# A helical minibinder for DNA polymerase III chi

How does a small helical protein grip a surface where aromatic rings, acidic side chains and loop backbone lie side by side? Rings favor nonpolar cover, while polar groups need partners if they are to give up water. This site on the chi subunit of Permianibacter DNA polymerase III poses both problems. The structures and binding changes below are a model's predictions, not experimental observations.

Target sequence: MTRVDFYQLEDDSPKATLQVSCQLVQKALAAHENVYCQVPDQRTAEQLDELLWSFHPDAFIPHQVLPSKAVLNTSVAIGVGPAPDTFHAVLINLGEEIPARFERFERVLELVPAAEEARLKARGRYSYYKQRGYQLHYHQLAARKT

Starting binder: NRRLVELKRRVSRLIESKMEEDGREGLLKQLEVSLGPSPDVAKLLDAIKALPKVDDPEEQAAQIDAAVAEVFAEIAAQ

The binder meets the target through helices 1 and 4, around the rings of target W53 and F60. Each round makes substitutions in the best binder so far, the parent sequence, and is compared with it.

## The aromatic patch and its margins

Round 1 makes E16->V/K18->A in helix 1. E16 lies against target Q64 and N73, while K18 has no lasting contact. The modelled interaction gets stronger, and both substitutions enter the parent sequence. V16 still touches Q64, and its backbone hydrogen-bonds to N73; A18 stays off the interface. Removing a partly covered charge at 16 may help, but the two effects cannot be separated.

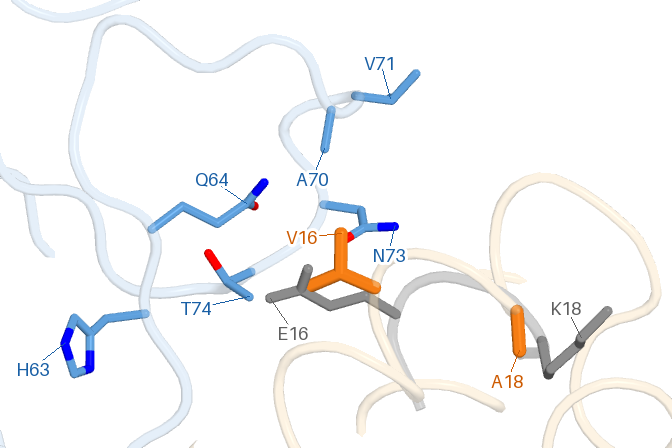
E16->V/K18->A near target Q64 and N73, with old side chains gray, new ones orange and target residues blue. Here and below, any dashes link polar atoms that lie close in one sampled model; the text follows the consensus of the predictions, so the two can differ.

Round 2 tries S12->D in helix 1, where serine sits against target W53 and F60. The variant is a far poorer predicted binder and is dropped. The model cannot place it reliably, probably because a carboxylate is costly to bury against aromatic rings.

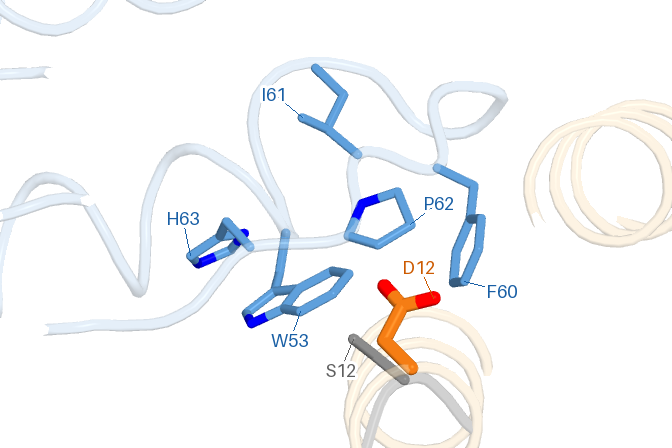
S12->D overlaid on the parent's pose, beside target W53, F60 and P62.

In round 3, A73->P replaces a helix 4 alanine that only grazes target D58. This is expected to hurt badly, so alanine stays. No dependable complex emerges. Proline lacks a backbone NH and may distort the helix that presents neighboring binder F72 and A76.

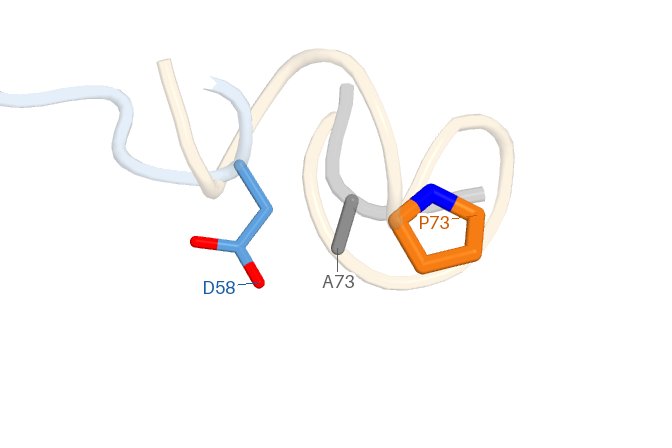
A73->P overlaid on the parent's pose, near target D58.

Round 4 shortens a helix 1 residue at the edge of target F60 with V11->A. The modelled interaction gets weaker, and valine is kept. The variant's position on the target is uncertain. So light a contact hardly explains the loss; valine may also support the binder's own packing.

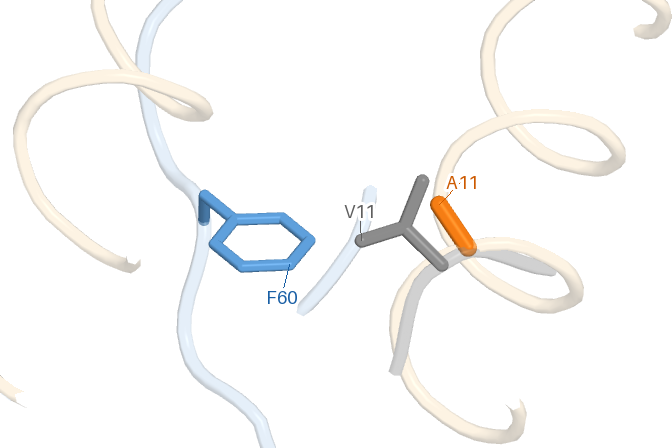
V11->A beside target F60.

## The face toward target D49 and W53

Round 5 combines R9->Y/A76->V. In helix 1, R9 forms a salt bridge with target D49 and rests on W53; in helix 4, A76 touches target P57 and D58. By the model, the variant is much less likely to bind, and it is discarded without a reliable binding geometry. A lost charge pair or crowding by valine could each be responsible.

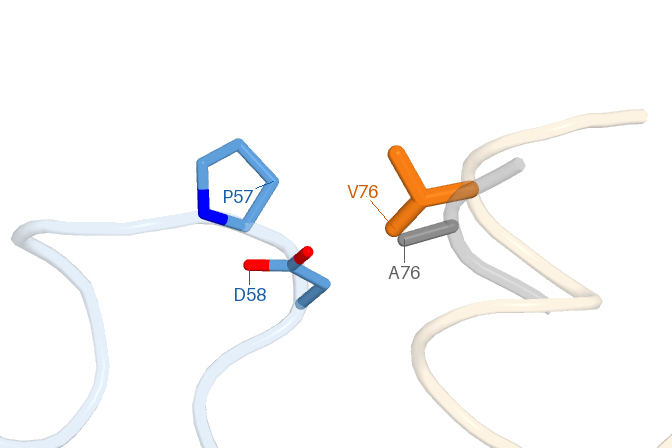
A76->V next to target P57 and D58.

Round 6 changes that arginine alone, with R9->W, offering a large ring to target D49 and W53. The result is expected to be a much weaker binder, and R9 remains. The model finds no convincing arrangement. Tryptophan could in principle stack with W53, but has no positive charge for D49.

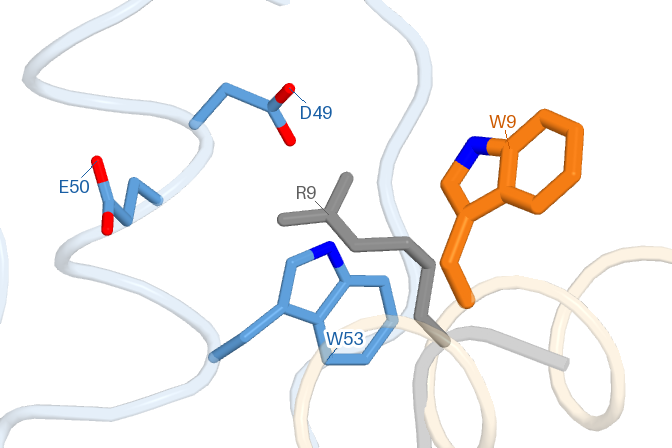
R9->W near target D49, E50 and W53.

Round 7 puts a smaller, aliphatic side chain at the same D49 and W53 contact, with R9->L. The modelled interaction weakens sharply, again without a settled pose, and the parent stands. Since leucine and tryptophan both lose, nonpolar contact seems insufficient. Arginine can pair with the acid while also lying along the ring.

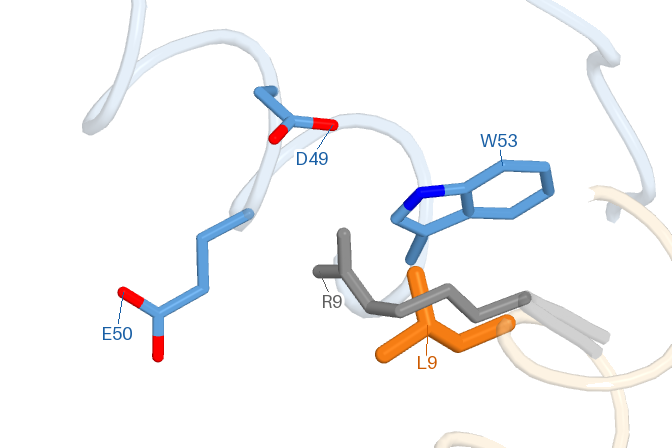
R9->L near target D49, E50 and W53.

Round 8 trims adjacent helix 1 residues with K8->G/R9->A. Besides the arginine's contacts, this involves K8, which lies against target W53 and F60 and hydrogen-bonds to the backbone of H56, P57 and A59. The pair makes a far poorer predicted binder and is not kept. No trustworthy pose remains. Both side chains' polar contacts are forfeited, and glycine may loosen the helix, so the blame cannot be divided.

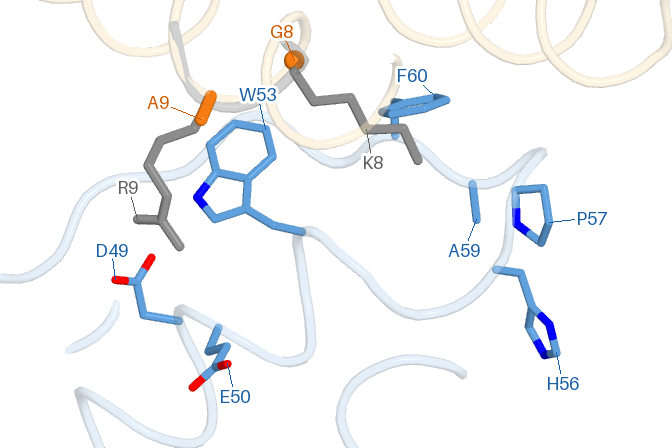
K8->G/R9->A facing target D49, W53, H56, P57, A59 and F60.

## The surfaces at target V71 and F60

Round 9 makes E20->A, farther along helix 1, where glutamate lies against target V71. This is expected to help greatly and becomes the parent sequence. A20 keeps the V71 contact. Elsewhere, binder A73 settles against target D58, and binder K8 loses its hydrogen bond to H56. Alanine probably suits the nonpolar valine better than a charge does, and it also favors helix formation.

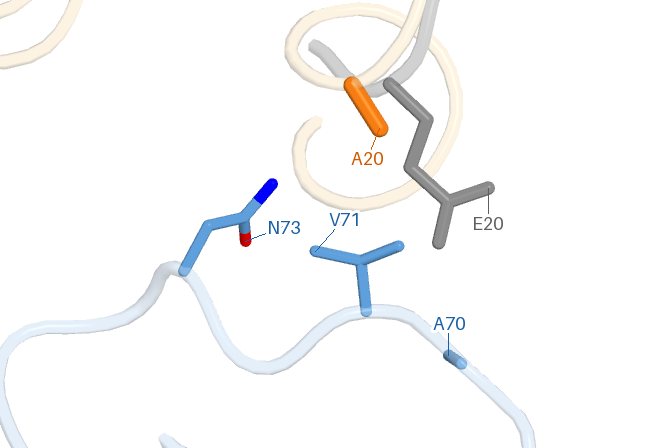
E20->A beside target A70, V71 and N73.

Round 10 introduces V16->W/F72->W. Binder V16 contacts target Q64 and N73, while F72, in helix 4, rests on target F60. The modelled interaction gets much weaker, so neither is retained. W16 reaches target N73 and T74, and W72 touches D58 and F60 while hydrogen-bonding to the P57 backbone. Binder L4, K8 and V11 also gain contacts, but A20 leaves target V71 and A76 leaves P57. The bulky rings may shift the helices, with the new contacts failing to compensate.

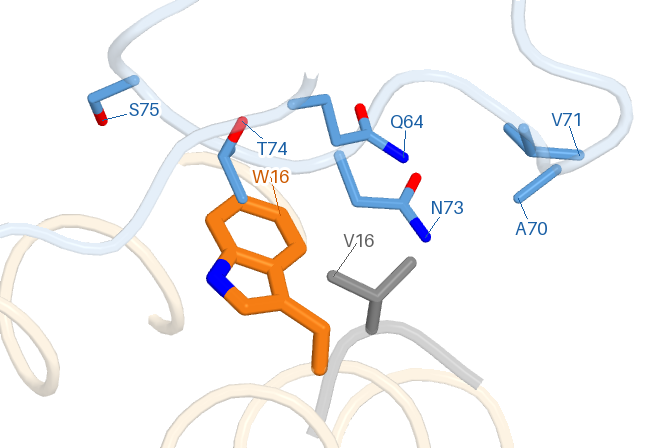
V16->W near target Q64, V71, N73 and T74.

Round 11 tests F72->I alone, replacing the ring against target F60 with a branched aliphatic group. The variant is a far better predicted binder and is carried forward. I72 still contacts F60. Binder L4 now meets target P57 and binder K8 regains its bond to the H56 backbone, while binder A73 eases away from D58. A more compact hydrophobe may let both helices seat better around this loop.

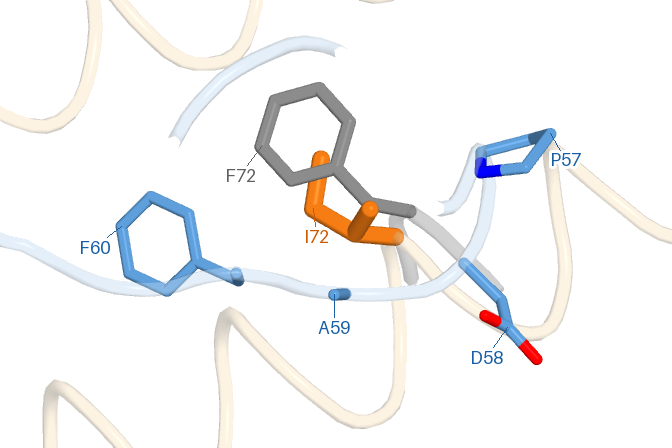
F72->I beside target P57, D58, A59 and F60.

Round 12 pairs S12->V/A20->Q in helix 1. S12 touches target W53 and F60, and A20 touches V71. This version is expected to be a weaker binder and is set aside. V12 keeps both ring contacts and adds target P62, Q20 still meets V71, and binder V16 gains contact with N73. The contacts alone do not explain the loss, though either position may prefer its smaller residue.

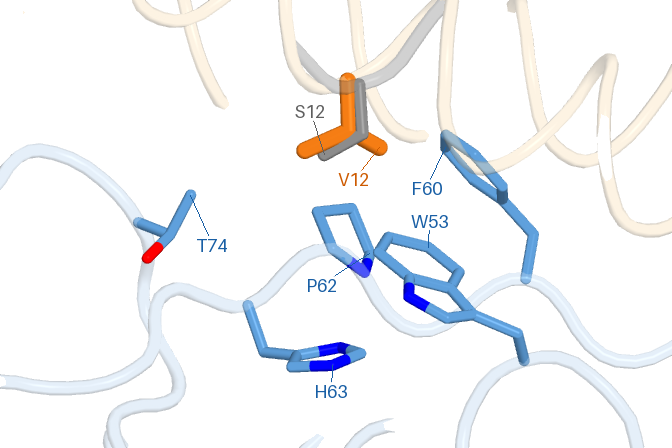
S12->V near target W53, F60 and P62.

## The target loop from H56 to P62

Round 13 makes K8->A/I72->E. K8 touches target W53 and F60 and hydrogen-bonds to the backbone of W53, H56, P57 and A59; I72 covers F60. The model makes binding much less likely and cannot dock the variant with confidence, so the parent is unchanged. Losing the lysine's bonds and putting a charge against F60 are both plausible causes.

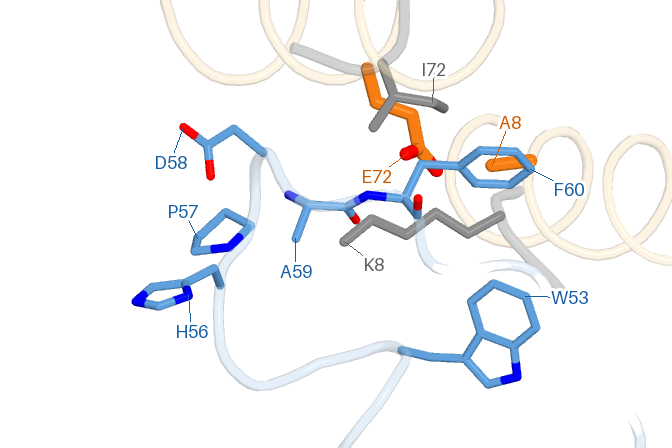
K8->A/I72->E overlaid on the parent's pose, near target W53, H56, P57, A59 and F60.

Round 14 tries D65->S in helix 4, where aspartate lies against target P62. The substitution is expected to hurt, and D65 stays. S65 only brushes F60 and P62, although binder S12 now reaches P62. The shorter side chain may cover this edge less well.

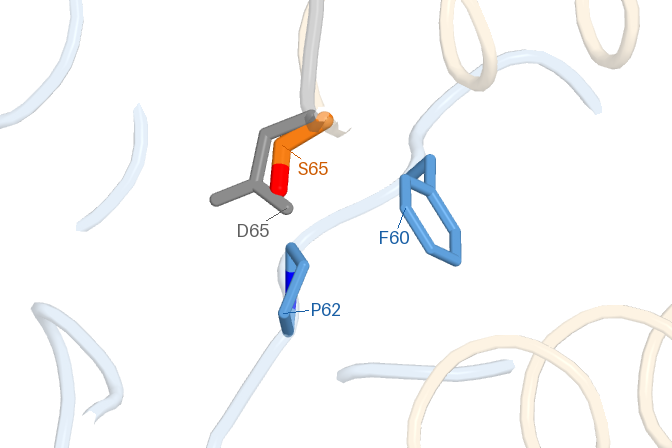
D65->S beside target F60 and P62.

Round 15 makes N1->L/L4->M. N1, in the terminal loop, has no persistent target contact, while L4, in helix 1, rests on target P57. The modelled interaction gets weaker, and both are dropped. L1 stays clear of the target, and M4 only skims P57. A looser fit to the proline may matter, though an effect from position 1 cannot be excluded.

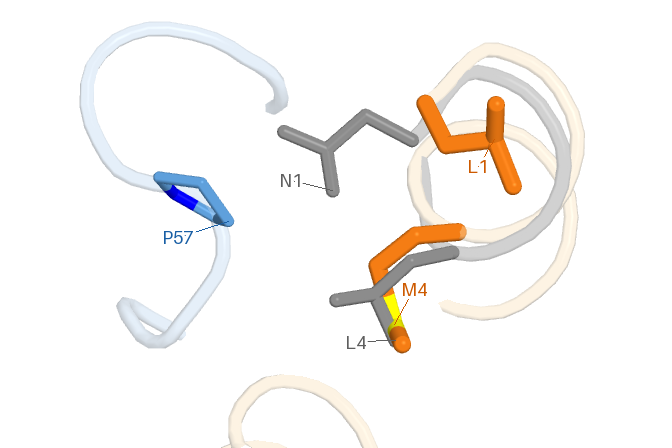
L4->M/N1->L, with target P57.

Round 16 combines K8->F/A73->K. Binder K8 bridges the target's rings and loop backbone, while A73 is in marginal contact with target D58. The variant is a much poorer predicted binder and is rejected, with no reliable pose. Phenylalanine cannot donate the lysine's hydrogen bonds, and any attraction between K73 and D58 appears not to compensate. Neither substitution is tested alone.

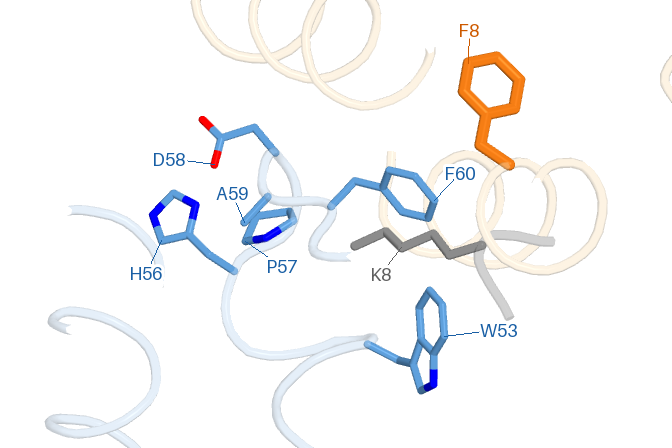
K8->F among target W53, H56, P57, A59 and F60.

## The whole interface

The best design is the parent from round 11, carrying E16->V/K18->A/E20->A/F72->I. It is expected to be a much stronger binder than the starting sequence, and the model is confident of its interface.

Final binder: NRRLVELKRRVSRLIVSAMAEDGREGLLKQLEVSLGPSPDVAKLLDAIKALPKVDDPEEQAAQIDAAVAEVIAEIAAQ

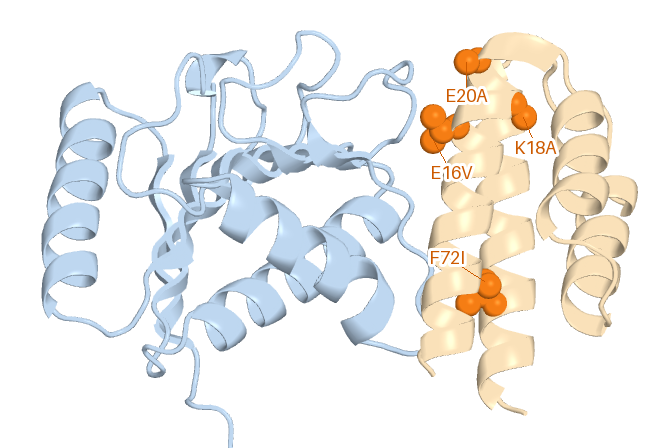
The final complex, with the target pale blue, the binder pale orange and side chains that differ from the start as orange spheres.

## What this target wants

The predictions favor two positive residues on binder helix 1. R9 pairs with target D49 while lying on W53, and neither leucine nor tryptophan replaces it. K8 touches the rings and donates hydrogen bonds to the loop backbone; every variant lacking it fares far worse, though always alongside another substitution.

Around them, the model prefers mostly compact, nonpolar side chains. Binder I15, V68, A69 and I72 cover target F60, with isoleucine well ahead of phenylalanine at 72 and valine ahead of alanine at nearby 11. Binder V5 meets W53, and L4 and A76 meet P57. Position 12 appears to suit a small, neutral serine, while V16 lies by target Q64 and alanine is favored at 20, against V71. D65 is preferred to serine beside target P62.

The predictions argue against acids facing the aromatic patch or V71, proline within helix 4, and paired tryptophans at 16 and 72. Extra contacts alone do not make a better predicted binder here.